Tuning a minibinder against a plant F-box/WD-40 protein

The target was an F-box/WD-40 repeat-containing protein, At3g52030-like, from the plant order Rosales. Its sequence here may cover just one domain: MAGIKTLCFNPCSHQVFAGTATGYGFCWDLRMGLLWKTRVSQNSVYSMQHQRNDASTLAVGGIDGVLRLLNQNTGEVISRCILDGYLSPSSQNTLGATQRTRGRRLSEDTAIDSILRSCRPPITCLAVGMKKVITTHNSKYIRIWKFD

The site was a largely hydrophobic patch of strands and adjoining loops. Against it sat a 94-residue minibinder: GYEKMSKEDNITIIKLPDDLDAEEIVKYLDVAIELILKIFGKKIKSEKKEDKGDKVIWTYTVEKDGKIEIMEFTYNKKKNELKIRLLAEFKKKN

Predicted complex (target, then binder):
Amino acid sequence: MAGIKTLCFNPCSHQVFAGTATGYGFCWDLRMGLLWKTRVSQNSVYSMQHQRNDASTLAVGGIDGVLRLLNQNTGEVISRCILDGYLSPSSQNTLGATQRTRGRRLSEDTAIDSILRSCRPPITCLAVGMKKVITTHNSKYIRIWKFD
Amino acid sequence: GYEKMSKEDNITIIKLPDDLDAEEIVKYLDVAIELILKIFGKKIKSEKKEDKGDKVIWTYTVEKDGKIEIMEFTYNKKKNELKIRLLAEFKKKN
């Protein structure tokens, strides 16, 4: 089994989403069956969450550190975002602080491998709120992404 | 005829979303497990479900590529985790 890494459920749309270790996202509609299969990334998907008040958007994060927003009904990637800025060793001197992060949207031409890893630390878990995404990484800070 | 194959332990643990209660999660897992099996091309031959209070266990017999697999899916309500385990694997005899 190629490894299912994450599941999420949208009770409003009656949809089930799955993300895999090989970088695929899947959507199943309880009435219509399989709606889409998308290779979201070349690497593992770790977390997926639908937006509760927006039936069109699914947030996806994984090992490549790129936050992706997908059309919930088609699996099409709407945008790809990374952190706009770097964490230095000196910026880690405040324990427990919530770090607010501006996301930098990537052009569709951008190769992920060309981006420094400090700009895209792996996304280990995410949660979606109103106009916000909250991510965790292999660090002591929680990051809040704001979208307008 | 089928013969039993040697197996390695293949255990996958998935933390489930916290925005639903356990009863809702069980309802969606009934369907999500079938999705998981279909994603990996496994034809369902039989299924069994047992509710043990703190846990719900689904046992599936599936077929793919001439192999029969017995798979166990365990939802732990206290941990809010789904465990996926291959219990046994059999292949057709030559």

The binder's I14, on its second strand, and L16, P17 and L20, in the following loop, lay along the target from I4 to P11. Its first helix ran from Y28, against target F9, P11 and L30, to F40, against target M1 and I4.

Nothing was measured in a lab: structures and outcomes alike were computed predictions. Each variant added mutations to the best binder so far, called the parent.

1. The first variant combined T12M, Y28I and I36V. T12 grazed target I4, Y28 covered target F9, P11 and L30, and I36 met target M1, I4 and L7. In the prediction, these mutations appeared to compromise binding severely. No reliable pose emerged. Shrinking two interface residues may have cost packing.

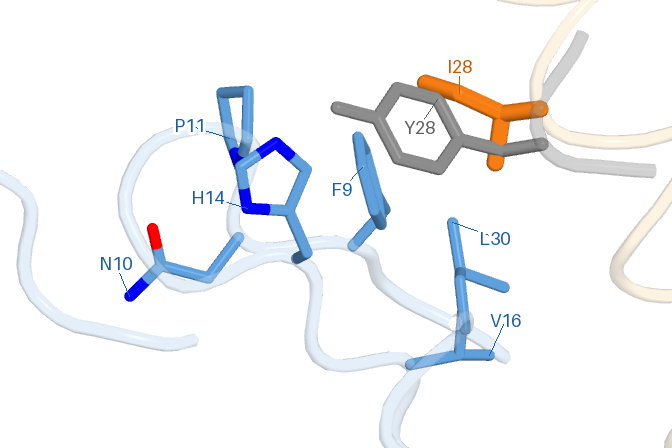
Y28I near target F9, P11 and L30, with the old side chain gray, the new one orange and target residues blue. In every panel, a dashed line is a polar contact in that particular model; only those that persist from model to model count as bonds in the text.

2. L20Y and Y28Q changed two residues that both rested on target F9 and P11. With them swapped in, the binder ended up much weaker in predicted binding. It could not be placed with confidence, and polar glutamine may have been a poor cover for this greasy patch.

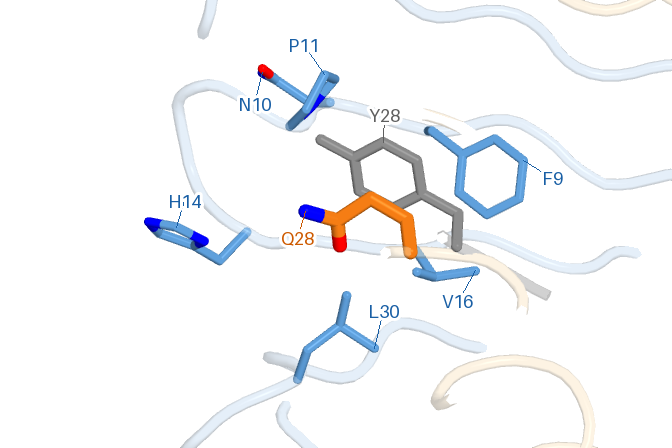
Y28Q beside target F9, P11 and L30.

3. Next came I14V, P17N and L82V. I14 lay along target I4, K5 and T6, P17 touched target L7 and C8, and L82 just reached target L7. With these, the design likely ranked below the parent in modelled binding. Its pose was uncertain. The shorter valines may have loosened the fit, but no mutation was tested alone.

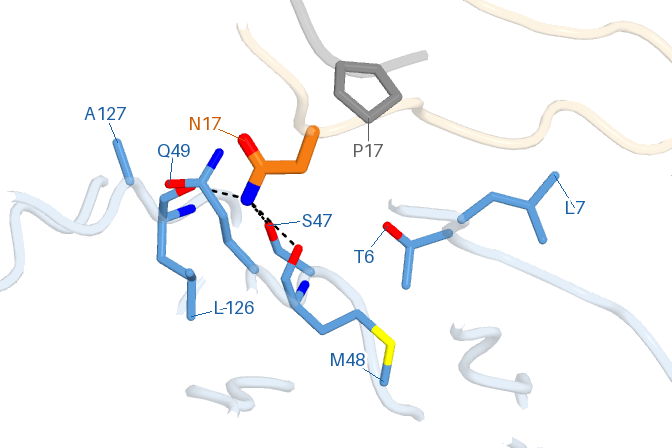
P17N near target T6, L7 and Q49.

4. Y28F removed the hydroxyl from the ring against target F9, P11 and L30, while A32V enlarged a residue brushing target F9 and V16. The calculation suggested poorer binding. There was no dependable pose to show whether the missing hydroxyl or the branched valine mattered more.

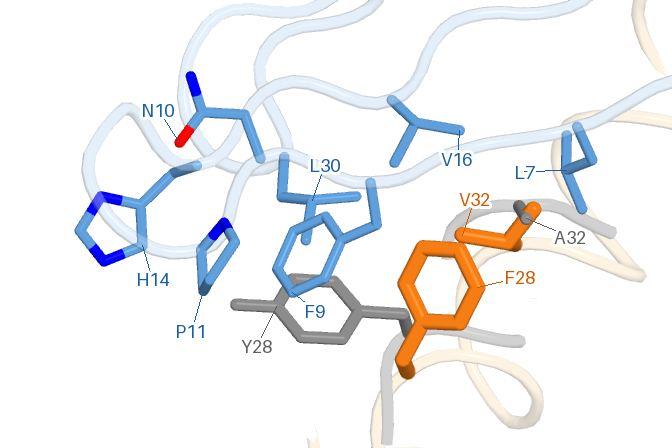
Y28F and A32V among target F9, P11, V16 and L30.

5. Y28E, I39L and F40Y altered both ends of the helix's binding face. Y28 sat on target F9, P11 and L30, I39 on target F26, and F40 on target M1 and I4. Their predicted effect was to reduce binding sharply. No convincing complex formed, perhaps because a charge and a hydroxyl were costly to bury against nonpolar partners.

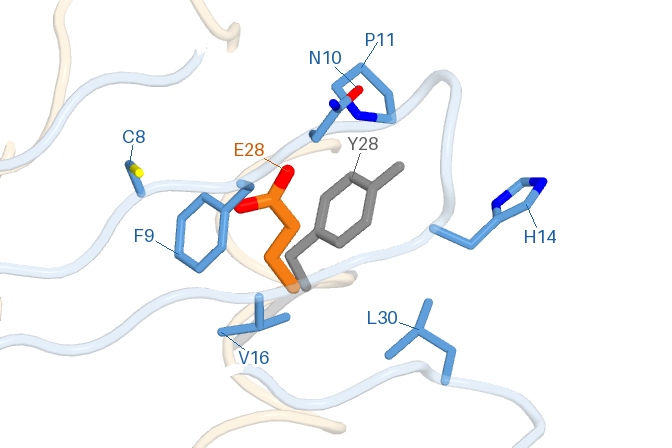
Y28E, laid onto the parent's pose, near target F9, P11 and L30.

6. P17M, L20Y and V31F all added bulk. P17 had touched target L7 and C8, L20 target F9 and P11, and V31 target L30. In predicted binding, this was neither a gain nor a loss, and the parent stayed. M17 only skimmed the target, Y20 met target P11 and R52, and F31 kept target L30. New contacts elsewhere, including a hydrogen bond from binder D18 to the target's F9 backbone, may have offset the lost packing. Tolerance of L20Y here cast suspicion on Y28Q in variant 2.

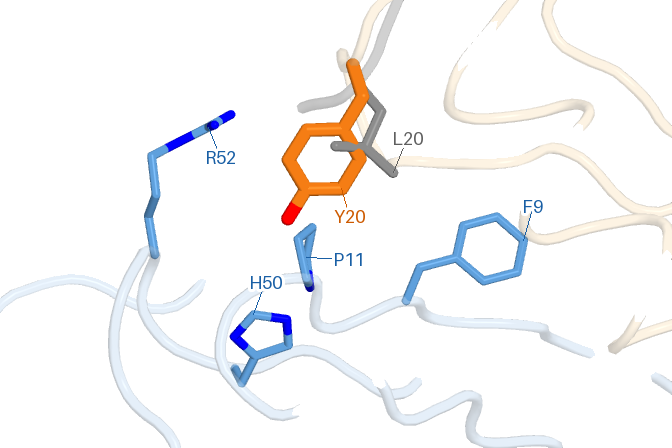
L20Y with target F9, P11, H50 and R52.

7. P17K, I36R and I39F replaced the proline on target L7 and C8, the isoleucine on target M1, I4 and L7, and the isoleucine on target F26. As modelled, they appeared to damage binding badly. The pose was unresolved, but two positive charges facing hydrophobic surface were a plausible cause.

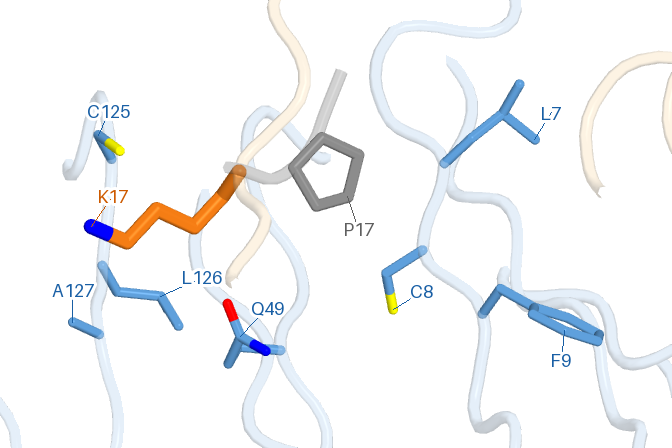
P17K near target L7, C8 and F9.

8. L35V and F40M changed the leucine against target W28 and the ring against target M1 and I4. The swap left a binder predicted to be weaker, with no settled pose. Valine's shorter reach and the loss of the flat ring could each have thinned the packing.

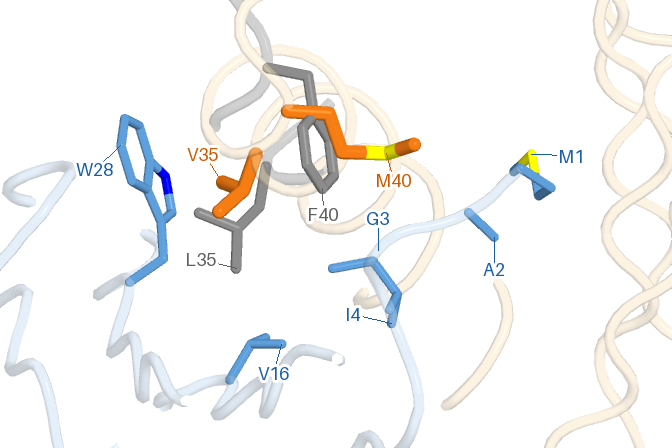
F40M and L35V with target M1, I4 and W28.

9. D19R, L20V and F40V came together. D19 lightly touched target H50, L20 leaned on target F9 and P11, and F40 on target M1 and I4. This design likely ranked far below the parent in computed binding, and its placement was unreliable. The valines may have left gaps, and arginine reversed a charge in the loop.

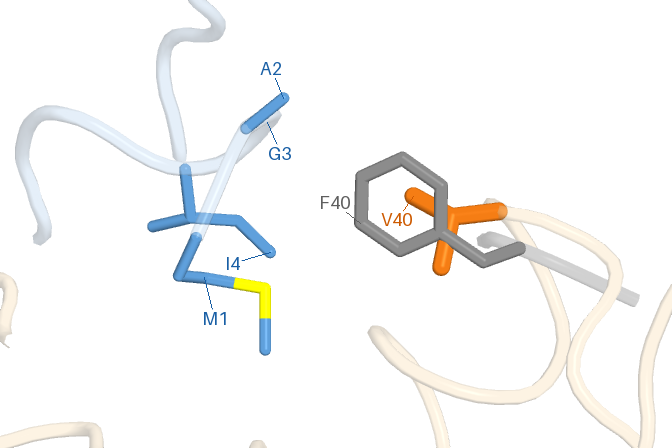
F40V beside target M1, A2, G3 and I4.

10. P17N returned, now with A88E. P17 rested on target L7 and C8, while A88 had no lasting target contact. The prediction suggested better binding, and this became the parent. N17 packed against target F9 and hydrogen-bonded to its backbone, binder I14 gained target L7, and binder L16 gained target F9. Proline cannot donate a hydrogen bond, so asparagine plausibly anchored the loop better. Still, A88E could have contributed, and P17N had not rescued variant 3.

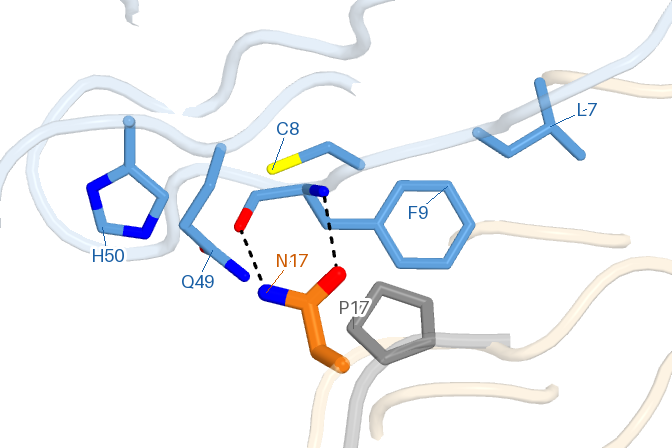
P17N alongside target L7, C8 and F9.

11. N17D altered the residue bonded to the target's F9 backbone, and K42R one that grazed target M1. Their computed effect was to reduce binding. D17 lost the hydrogen bond and only brushed target F9, Q49 and H50, while R42 still grazed target M1. This hinted that asparagine's amide mattered, since a charged aspartate side chain has no hydrogen to donate.

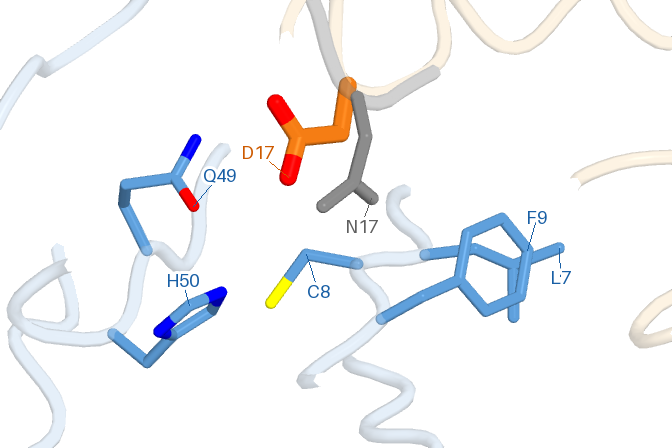
N17D near target F9, Q49 and H50.

12. This variant carried N10L, D19R and L37V. Binder N10 had no stable target partner, D19 skimmed target P11 and H50, and L37 pressed on target M1. For predicted binding, it was a large step backward, with no trustworthy pose. D19R had now appeared in two large losses, suggesting that arginine suited this spot poorly, though both variants also shortened hydrophobic residues.

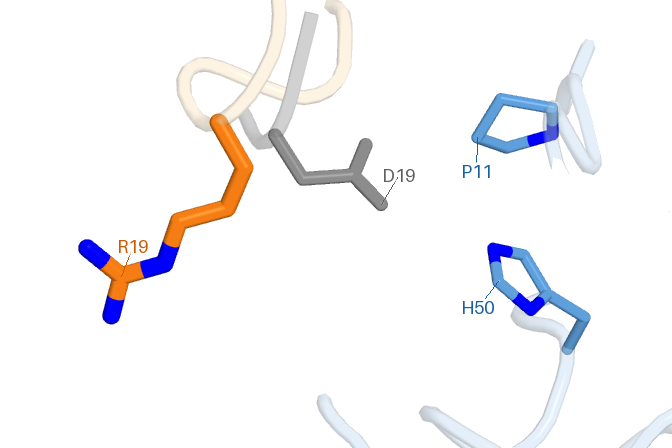
D19R, laid onto the parent's pose, beside target P11 and H50.

13. V31I, L35M and E47K followed. V31 touched target L30, L35 touched target W28, and E47 made no consistent contact. They appeared to boost modelled binding, and all three were carried forward. I31 and M35 kept the same partners, while binder I36 lost target M1. Longer side chains may have fitted more snugly, but the contacts did not explain the gain.

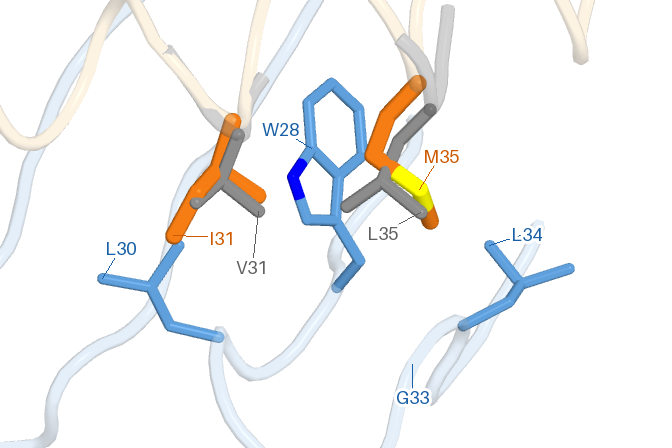
L35M and V31I against target W28 and L30.

14. L16F and L20F put rings in the loop, where L16 met target L7 and F9, and L20 met target F9 and P11. With both in place, the binder came out far weaker in the prediction and had no clear pose. Tyrosine had been tolerated at position 20, so crowding at 16, or from the pair, seemed the likelier cause.

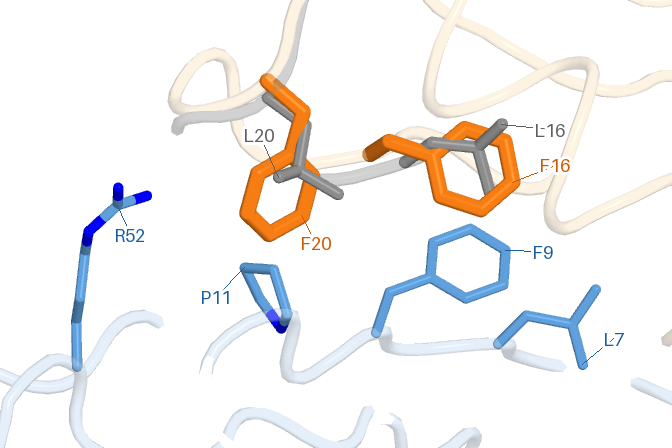
L16F and L20F around target L7, F9 and P11.

15. A32V, M35I and T61I were tried next. A32 brushed target F9 and V16, M35 lay on target W28, and T61 had no regular target contact. The result likely ranked far below the parent in predicted binding, and its pose was doubtful. As in variants 4 and 8, side chains that branch next to the backbone may have fitted poorly at helix positions 32 and 35.

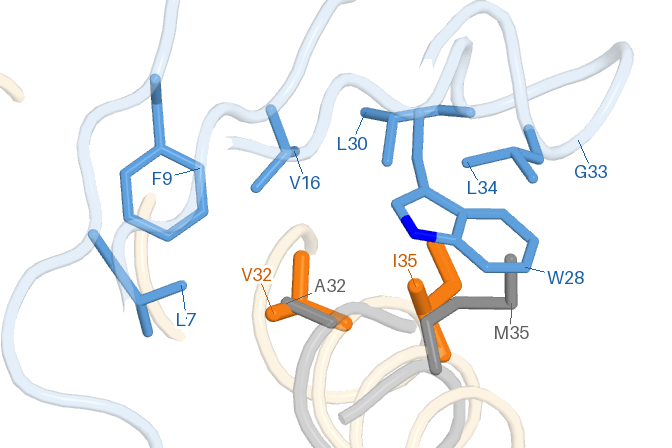
A32V and M35I near target F9, V16 and W28.

16. D19H, I25P and I31F changed residues that respectively grazed target H50, rested on target F9 and met target L30. Modelling suggested poorer binding. Yet H19 hydrogen-bonded to target Q49, R52 and the H50 backbone, P25 kept target F9, and F31 reached target V16, W28 and L30. Binder N17 stopped packing against target F9. Proline may have strained the helix enough to outweigh the added contacts.

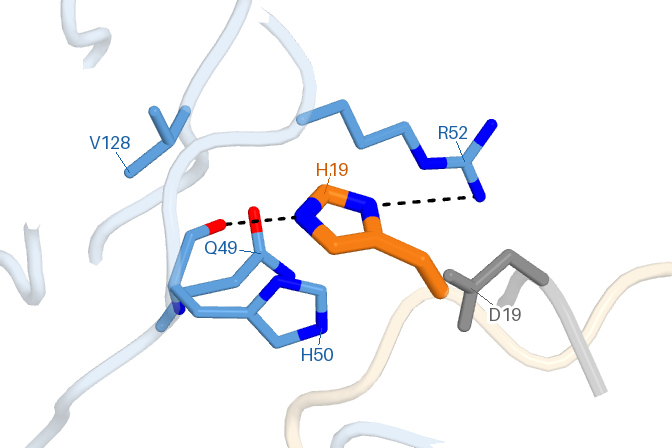
D19H among target Q49, H50 and R52.

17. N10G, Y28I and A32D were combined. Binder N10 just reached target M1, Y28 covered target F9 and L30, and A32 skimmed target F9 and V16. They did essentially nothing to predicted binding, so the parent stayed. The pose, however, changed: I28 met target P11 and H14, while D32 lay against target F9, H14 and L30 and hydrogen-bonded to the histidine. This rearrangement may have compensated for losing the tyrosine.

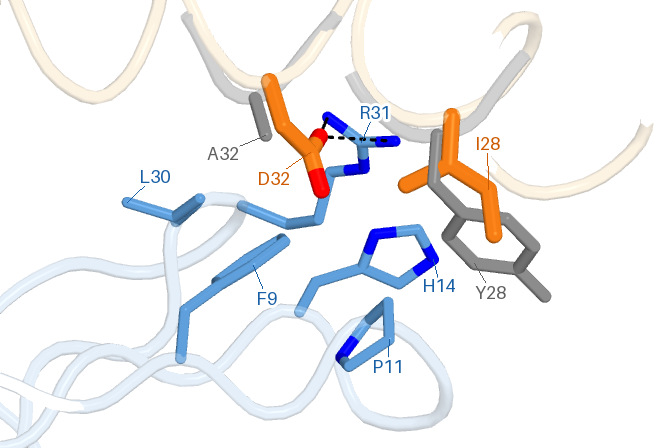
Y28I and A32D near target F9, P11, H14 and L30, with the parent laid onto the new pose.

18. K7V, L20M and I39T came next. K7 had no persistent target contact, L20 sat on target F9 and P11, and I39 on target F26 and W28. In predicted binding, this was an improvement, and all three were kept. M20 and T39 retained those partners, and T39 also reached target L34 and hydrogen-bonded to target W28. Binder D19 gained a hydrogen bond to target H50, and binder Y28 one to the target's P11 backbone, though some packing on target G3, I4 and L7 was lost. Threonine may suit tryptophan by offering both a methyl and a hydroxyl, but its share of the gain was not isolated.

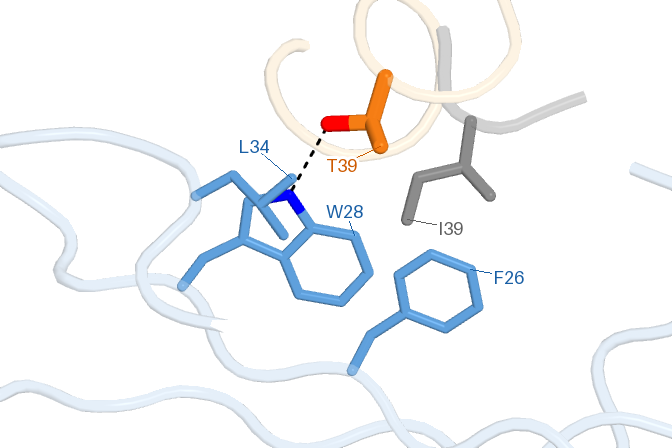
I39T with target F26, W28 and L34.

Variant 18 was the best design overall, predicted to bind far better than the start. It carried K7V, P17N, L20M, V31I, L35M, I39T, E47K and A88E: GYEKMSVEDNITIIKLNDDMDAEEIVKYLDIAIEMILKTFGKKIKSKKKEDKGDKVIWTYTVEKDGKIEIMEFTYNKKKNELKIRLLEEFKKKN

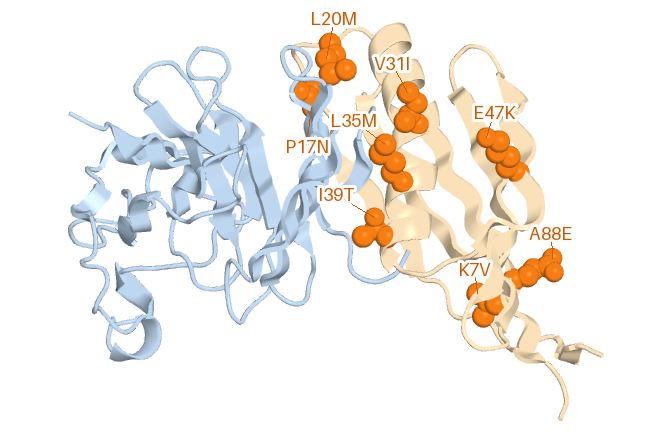
The final complex, with the target pale blue, the binder pale orange and side chains that differ from the start as orange spheres.

For this target, the predictions favored a broad hydrophobic face with well-placed hydrogen bonds. In the binder's strand and loop, that meant aliphatic I14 and L16 against target L7, and flexible, nonpolar M20 against target F9 and P11. An amide at position 17 bonded to the target's F9 backbone, while acidic D19 bonded to target H50 and formed a salt bridge with target R52.

Along the helix, they favored tyrosine at 28 over target F9, H14 and L30, isoleucine at 31 on target L30, and a small alanine at 32 by target V16. Methionine at 35 and threonine at 39 flanked target W28, and hydrophobic I36, L37 and F40 gathered around target M1.

The predictions generally disfavored replacing Y28 or F40, charges at 17 or 36, arginine at 19, paired rings at 16 and 20, proline in the helix, valine at 32, and valine or isoleucine at 35. Because every variant carried several mutations, each of these preferences remains an inference.